User: The target is a thioredoxin domain-containing protein from Streptomyces, and the sequence shown may be one domain of it.
Target sequence: MNDAAVSGSPAPSNSVRPQLDVWCDLQCPDCTAALADVRALRERYGDRLDIQLRHFPLEKHKHAYAAAQAAEEAAVQGRAWPYVEAVLARTEELGTHGEKLLLDVAGELALDAEELDTALIDGRHLLVVDADQAEGKAIGVTGTPTYVIGSERLDGGKSQEGLRARIEEIADRLLAGQG
Starting nanobody, numbered straight along the chain: QVQLVESGGGLVQAGDSLRLSCAASGRTSSIAAMAWFRQAPGKEREFVAAILWSNVRTYYADSVRGRFTISKDNAKNTVNLRMNSLKSEDTAIYYCAAMTYGSRGVLRDRDAYNYWGQGTQVTVSS

Folding the sequences together gives this model.
């Protein structure tokens, strides 16, 4: 079960468990690096770091809103990470073909593509996408990927050099209780 | 039809903590989000916190961020609000609200919510 697109694990009640929010646009190719960082961070910290993918569809990306909704449906079907990874691998194709790509990826992953198409039509996941985008704007997110951990916002997209190391430094400090 | 019943309100001192709970019953499968709103005397009902029903995404008003925590238990159809570091400004009637699937509203907008509880009083004395 993948926590990046949908978090199904509440934080333990009596432990210090830092949360890393990763704000992504699924039509943004720079967000592929965010997935690599999430994988490495999950390997290092396991359940000690709560990693959540937050939707931030950029206005310039015509199909990002639909892609975010499709990812939420894929998460309901138990395939959140594989779906997000497959879509981010084909962002040019998403830009050109839109919802057709989203349905093709669902079929390739053996998801219920008919149910995913229905979810895009009836808007059942629009609420979560709208709410994530509004929250991102409220905390100062302006581009993707953007990482938020503790009180620090870290802007990715142009260079990922040193960014994971900075996240690790903050996570280690929070886990040690020094904040 | 969804019915909401709040509990856990009371009188506390500034700096104290309090936990509110809201139990939903009826056609709970229609719930897309649950929220807490509050209304101080002479003021309009204002947004406090919301949580989406299909995942764990949470949303907070700026005035409570970092002090309040919203959580849920889908199996019990409950939503909770843990309120830490309470201030006299937090004195209000706290209302539980539920938004159904198909709503076109924003989570912070009270008009987007279809069902409301009767409220529970929280009073914070200095």
The interfaces and the changes in binding alike come from a computational model that scores predicted complexes; none of this is measured. The first step is A32Y + R57P. It puts a large aromatic ring in CDR1 and swaps a charged arginine for a rigid proline in CDR2. What happens?

Expert: The pair is predicted to bind more weakly than the starting sequence, so neither substitution is kept. The contacts can't say why. The model places neither the starting nanobody nor this variant on the target with any certainty, so there is no trustworthy "before" or "after" at Tyr32 or Pro57. The loss belongs to the pair, and nothing here divides it between them.

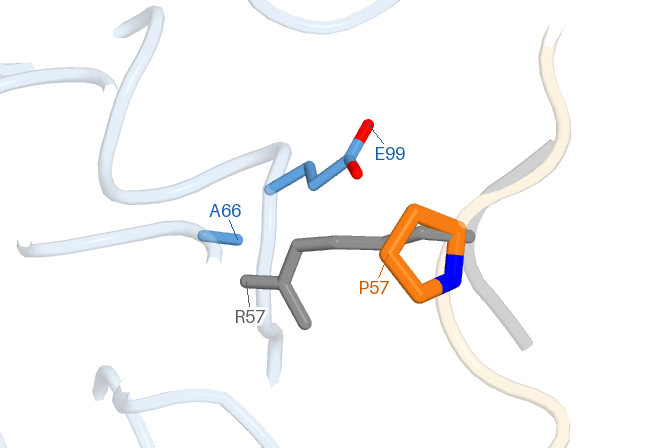
Close-up of R57P, with the old side chain gray, the new one orange and target residues Ala66 and Glu99 in blue. The close-ups each come from a single predicted structure, whose polar contacts are dashed; the discussion ignores those that don't recur across predictions.

User: The next step goes back to the starting sequence and changes two neighbours in CDR3: V106A + L107F. One side chain shrinks, while the other goes from a branched aliphatic to an aromatic ring. How does that fare?

Expert: Predicted affinity is higher, and both substitutions carry forward into a new parent sequence. The model now settles on a definite interface. The binder's Phe107 lies against Leu127, Val128 and Ala131, a greasy stretch of a target helix, while Ala106 has no lasting contact of its own. A broad, nonpolar ring plausibly suits that surface, though the two changes were made together and the gain can't be assigned to Phe107 alone.

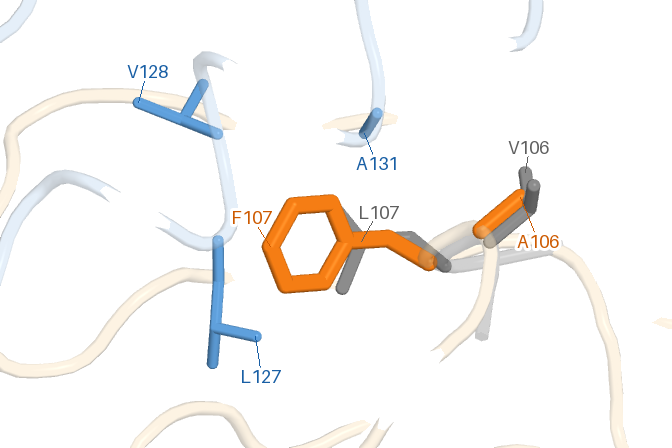
Close-up of L107F and V106A, showing target residues Leu127, Val128 and Ala131.

User: On that parent, the step is V56I + R57Y in CDR2. Valine gains one methylene, and arginine becomes an uncharged aromatic. Does the interface tolerate it?

Expert: No. The model predicts a large loss, and the parent sequence stays. In the parent, the binder's Val56 nestles against target Ala5 and Val6 near the N-terminus. Arg57 forms salt bridges with Glu72 and Asp132 and also touches Ser7 and Val128, despite having the target's like-charged Arg54 close by. The variant has no dependable interface to compare. Tyrosine can't replace arginine's positive charge between two acids, which may be part of the problem, but Ile56 changed at the same time.

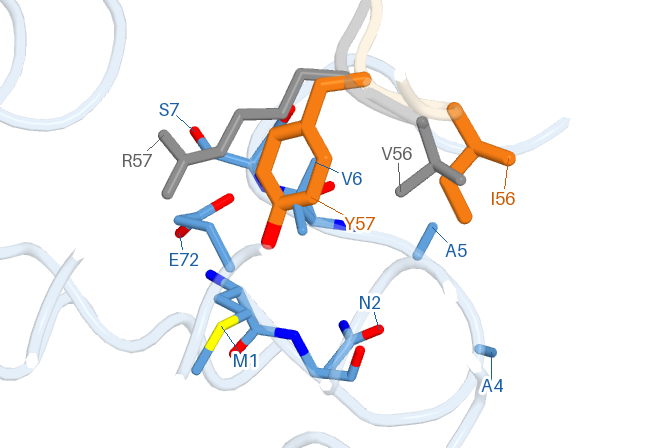
Close-up of R57Y and V56I, with target residues including Ala5, Val6, Ser7 and Glu72.

User: Now position 56 on its own: V56M, a longer and more flexible side chain, still nonpolar. What does that do?

Expert: It is predicted to destabilize the complex severely, and the substitution is dropped. Because it is a single change, the loss belongs to position 56. Valine's contacts with target Ala5 and Val6 are no longer reliably modelled once methionine is there. Polarity hardly changes, so the likelier issue is size: the compact valine may fit where a longer chain does not.

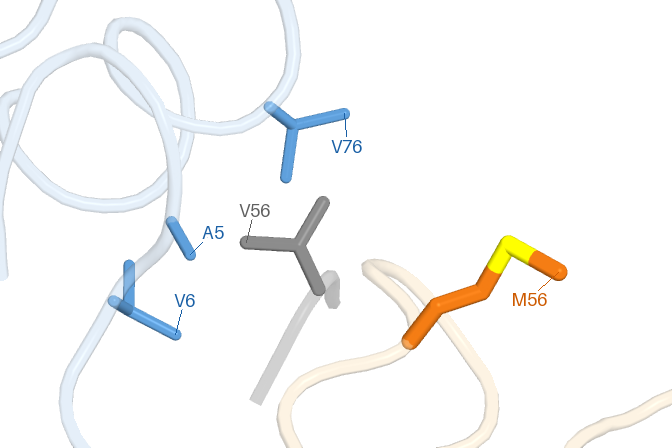
Close-up of V56M, showing target residues Ala5, Val6 and Val76.

User: The next step is N55G + F107L. Asparagine loses its side chain in CDR2, and position 107 returns to the leucine of the starting sequence. Ala106 stays. What is the result?

Expert: A large predicted loss, so the parent keeps Asn55 and Phe107. In the parent, the binder's Asn55 hydrogen-bonds to target Glu72 and His125 and rests against His125, while Phe107 covers Leu127, Val128 and Ala131. None of that survives in a form the model trusts. Glycine has no side chain with which to make those hydrogen bonds, a reasonable part of the explanation, but the pair doesn't show how much comes from losing the aromatic ring.

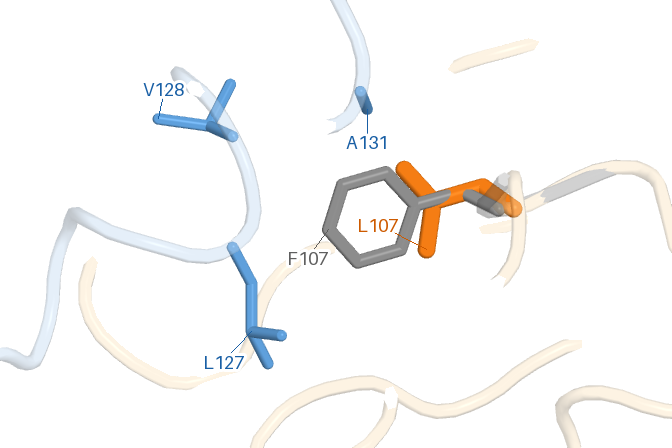
Close-up of F107L, showing target residues Leu127, Val128 and Ala131.

User: L52F is next, a single substitution in CDR2 that trades an aliphatic side chain for an aromatic one near the same helix. Does more surface help?

Expert: Predicted affinity is essentially unchanged, so the parent sequence stands. The binder's Leu52 touches target Val128, and Phe52 reaches Leu127 as well. Elsewhere there is a trade. Arg108 picks up a salt bridge with target Glu135, Tyr59 a hydrogen bond to Asp132 and Asn55 a contact with Val128, while Arg57 loses its salt bridge to Asp132 and Phe107 lets go of Leu127 and Val128. The new contacts seem to be paid for by the old ones.

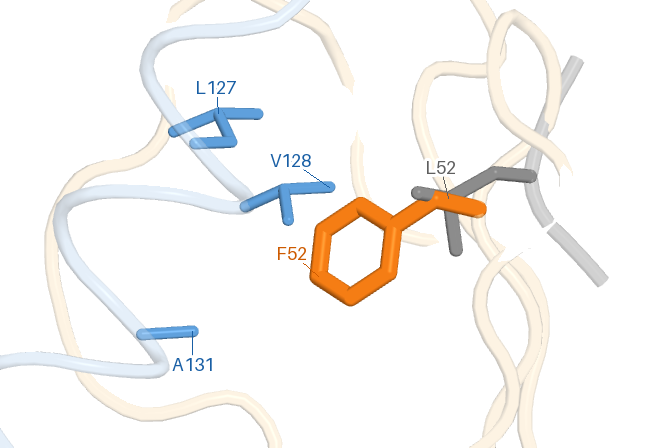
Close-up of L52F, showing target residues Leu127, Val128 and Ala131.

User: Then V56I + Y101H. Isoleucine returns at 56, now paired with a CDR3 change from tyrosine to the smaller, more polar histidine. How does the pair do?

Expert: It is predicted to bind more weakly, and neither change is retained. The parent has Val56 against target Ala5 and Val6, and Tyr101 against Arg124 at the start of a target helix. Neither contact can be placed with confidence in the variant. Isoleucine's extra bulk may be unwelcome, as methionine's seemed to be, but V56I has never been tried alone, and Y101H may share the blame.

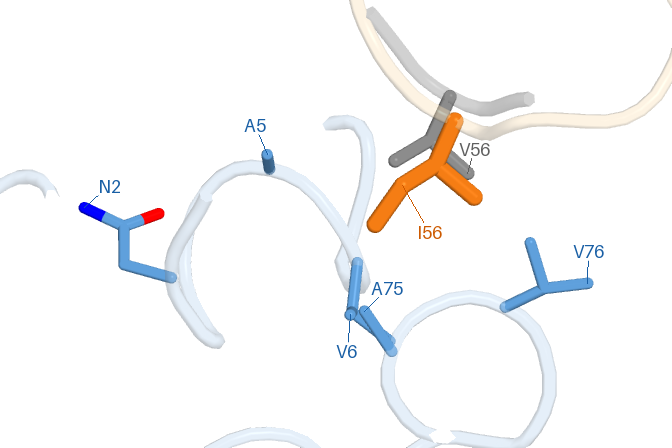
Close-up of V56I, with target residues including Ala5, Val6 and Val76.

User: A32G is a single change in CDR1: one methyl group removed. Can something that small matter?

Expert: Yes. The predicted gain is large, and Gly32 joins the parent sequence. Its direct contact doesn't account for this, since residue 32 only grazes target Leu127 both before and after. The differences lie elsewhere: the binder's Tyr59 gains a hydrogen bond to Asp132, and Ala106 now meets Ala134 and Glu135. Perhaps the smaller residue lets the loops settle more closely, but the contacts alone don't prove it.

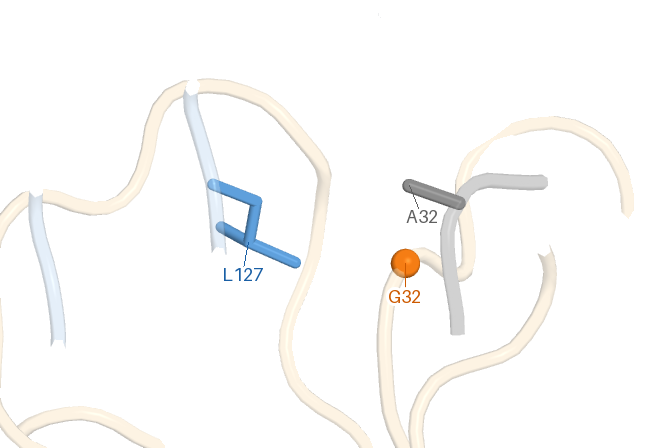
Close-up of A32G, showing target residue Leu127.

User: With Gly32 in place, the step is L52I + T100E. The first reshapes an aliphatic side chain in CDR2; the second puts a negative charge in CDR3. What follows?

Expert: A large loss in predicted affinity, so Leu52 and Thr100 remain. The listed contacts barely move: Ile52 still lies on target Val128, and Glu100 only brushes Leu127, as Thr100 did. They don't explain the size of the drop. One possibility is that a charged group is poorly placed beside a greasy leucine, but this pair can't separate T100E from L52I.

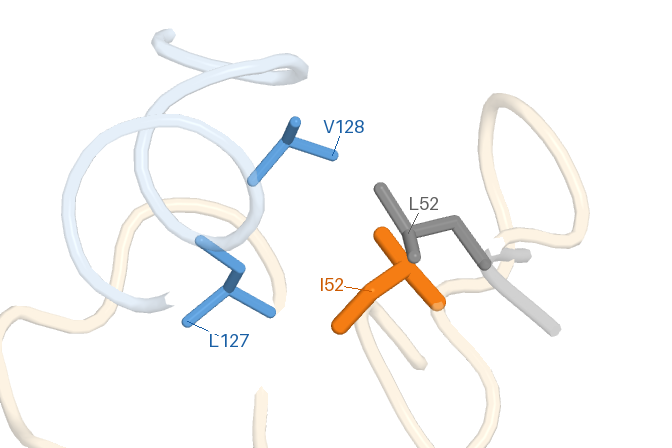
Close-up of L52I, showing target residues Leu127 and Val128.

User: T100E comes back in the next step, this time with F107D, so CDR3 gains two negative charges and loses an aromatic ring. And that?

Expert: The complex is again predicted to be far less stable, and the parent is unchanged. Phe107's coverage of target Leu127, Val128 and Ala131 goes, and neither new acid has a contact the model can vouch for. Giving up nonpolar coverage for charge is a plausible cause. Still, T100E is now common to two large losses, so F107D can't be judged from this step.

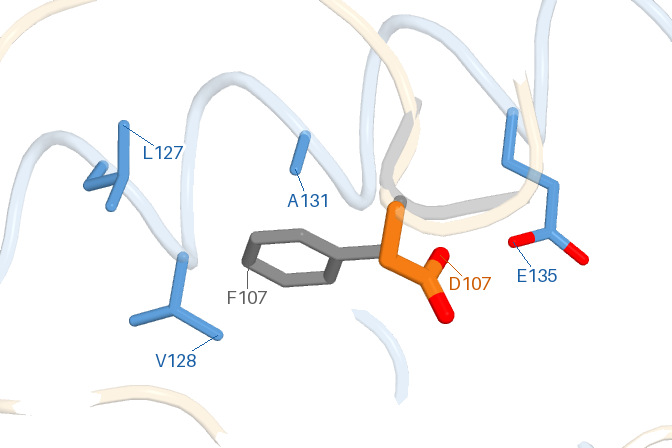
Close-up of F107D, with target residues Leu127, Val128, Ala131 and Glu135.

User: Now the other halves of those two pairs are combined: L52I + F107D, with Thr100 left alone. Where does that land?

Expert: This pair is predicted to bind more tightly, and both substitutions enter the parent sequence. The binder shifts on the target. Ile52 now covers Leu127 as well as Val128, while Asp107 keeps only Ala131 from Phe107's old patch. Tyr59 settles on Ala131 and Asp132, and Tyr101 gains a hydrogen bond to Asp122. In exchange, Asn55 loses its hydrogen bond to His125, and Arg57 and Arg65 each lose one, to the backbone of Leu53 and to Gln19. Ile52 may be taking over part of the greasy surface the ring once covered. As both changes succeed here without Glu100, suspicion for the two earlier losses falls on T100E, though it was never tested alone.

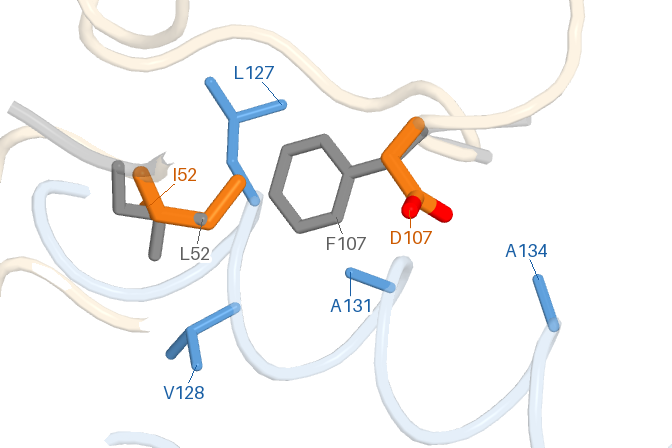
Close-up of F107D and L52I, with target residues Leu127, Val128, Ala131 and Ala134.

User: D109S is a single CDR3 substitution that removes a negative charge but keeps a small polar side chain. What does it do?

Expert: It is expected to reduce affinity greatly, so Asp109 stays. The contacts give no reason: Asp109 has no lasting contact with the target in the parent, and Ser109 has none that can be trusted. Its role may be indirect, perhaps within the binder's own loop, but that is only a guess.

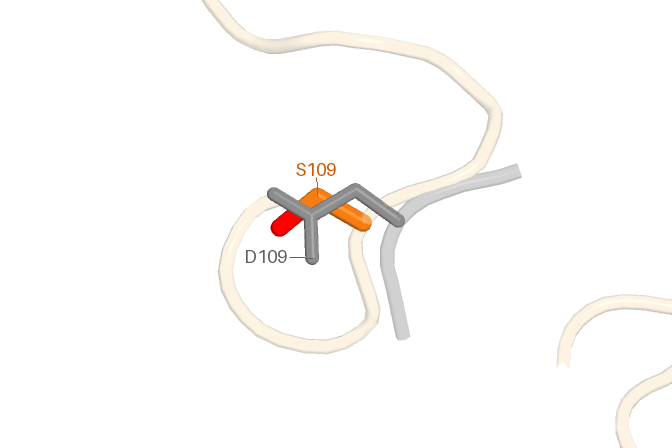
Close-up of D109S; no target residue is near enough to be drawn.

User: The next step is G32A + N55K. Alanine returns to CDR1, and CDR2 gets a long, positively charged side chain close to the target's acidic Glu72. Does the opposite charge pay off?

Expert: Not in the model, which predicts a large loss; Gly32 and Asn55 are retained. Asn55 hydrogen-bonds to target Glu72 in the parent, and no reliable salt bridge from Lys55 replaces it. Lysine is longer as well as charged, so it may not fit where the smaller, neutral asparagine does. Restoring Ala32 could contribute too, given the large predicted gain when it was removed.

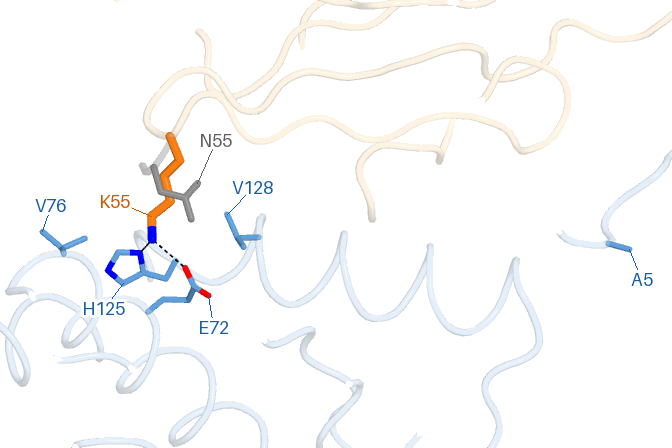
Close-up of N55K, with target residues including Glu72, His125 and Val128.

User: Two tyrosines change next: Y59F + Y101S. The first loses only its hydroxyl, the second its whole ring. How much does that cost?

Expert: A great deal: predicted affinity is far lower, and both tyrosines stay. In the parent, the binder's Tyr59 lies on target Ala131 and Asp132 and hydrogen-bonds to Asp132, while Tyr101 touches Asp122 and Arg124 and hydrogen-bonds to Asp122. Phenylalanine can't make the hydrogen bond to Asp132, and serine has no ring to offer, so both could plausibly hurt. Their shares remain unknown.

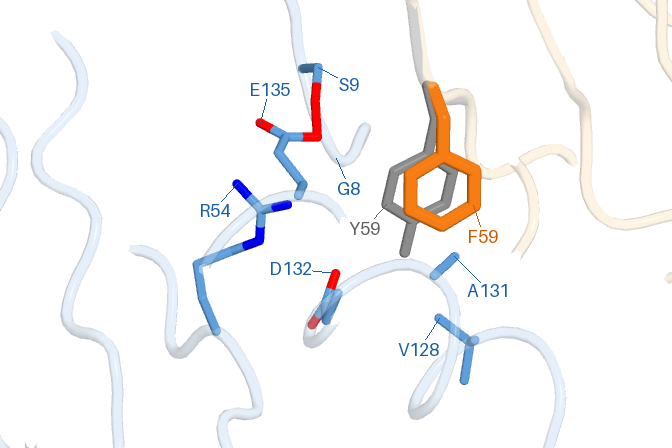
Close-up of Y59F, with target residues including Arg54, Ala131 and Asp132.

User: Then S54I + A112D: a small polar residue in CDR2 becomes a branched nonpolar one, and CDR3 gains an acid. What is the outcome?

Expert: The combination is predicted to stabilize the complex, and both substitutions are carried forward. Ser54's side chain had hydrogen-bonded to the backbone of target Arg124; Ile54 instead lies against Arg124. Asp112, like Ala112, has no steady contact. Around them, Ile52 adds Ala131, and Asn55 regains its hydrogen bond to His125 and touches Val128. Tyr101 loses its contacts with Asp122 and Arg124, and Arg104 its contact with Leu126. The better-seated CDR2 may outweigh those losses, but the pair doesn't reveal what Asp112 adds.

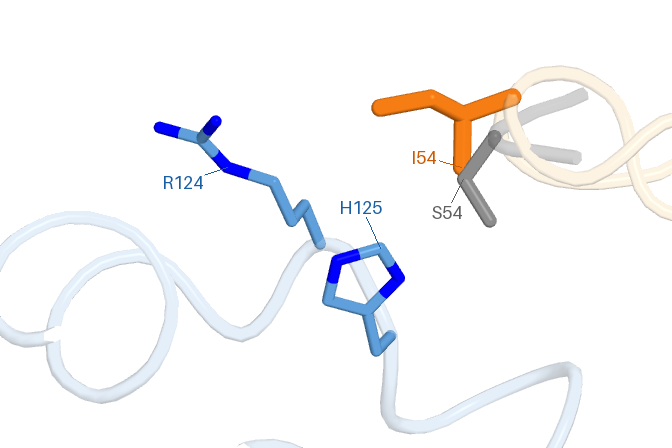
Close-up of S54I, showing target residues Arg124 and His125.

User: Which sequence is the overall best, and how does it compare with the start?

Expert: It is this last parent, which carries A32G, L52I, S54I, V106A, L107D and A112D relative to the start. Its predicted affinity is far higher, and its modelled interface is well defined.
Overall best sequence: QVQLVESGGGLVQAGDSLRLSCAASGRTSSIGAMAWFRQAPGKEREFVAAIIWINVRTYYADSVRGRFTISKDNAKNTVNLRMNSLKSEDTAIYYCAAMTYGSRGADRDRDDYNYWGQGTQVTVSS

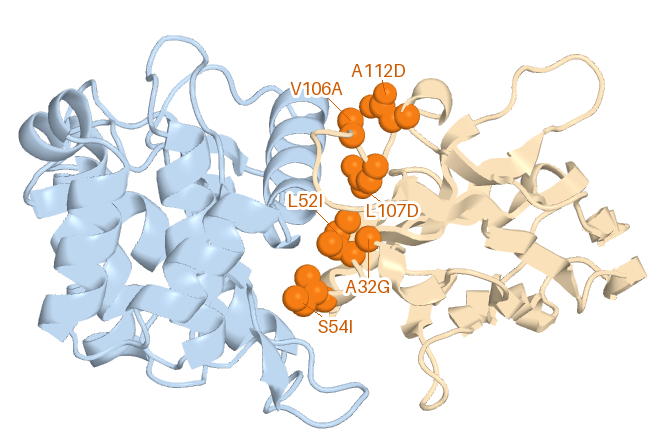
The whole final complex, with the target pale blue, the binder pale orange and the side chains that differ from the start shown as orange spheres.

User: So what does this target want from a binder?

Expert: The predictions favor a CDR2 that pairs a greasy centre with polar and charged neighbours. Position 52 wants a nonpolar side chain against target Leu127, Val128 and Ala131. Isoleucine serves in the final design, while phenylalanine in place of leucine made no difference in an earlier parent. Ile54 lies against Arg124, though its benefit was seen only alongside A112D.

Next to them, Asn55 hydrogen-bonds to Glu72 and His125; glycine and lysine there both came with large predicted losses, each in a pair. Arg57 offers the positive charge that meets Glu72, and Tyr59 combines a ring with a hydrogen bond to Asp132. Both look worth keeping, though their replacements were also tested only in pairs.

In CDR3, Arg104 forms a salt bridge with Asp130 and a hydrogen bond to Tyr65, while the backbone of Gly105 hydrogen-bonds to Asp130. Neither position was varied. Position 107 depends on its surroundings: phenylalanine came with a gain early on, and aspartate with another once Ile52 was present.

As for what to avoid, the predictions speak most clearly against V56M and D109S, each a large loss on its own, even though Asp109 touches nothing steadily. V56I and T100E are suspect, since each appeared only in losing pairs. Glycine at 32 is the best-supported small change, having brought a large predicted gain alone. It is also a reminder that a residue can matter without making much contact itself.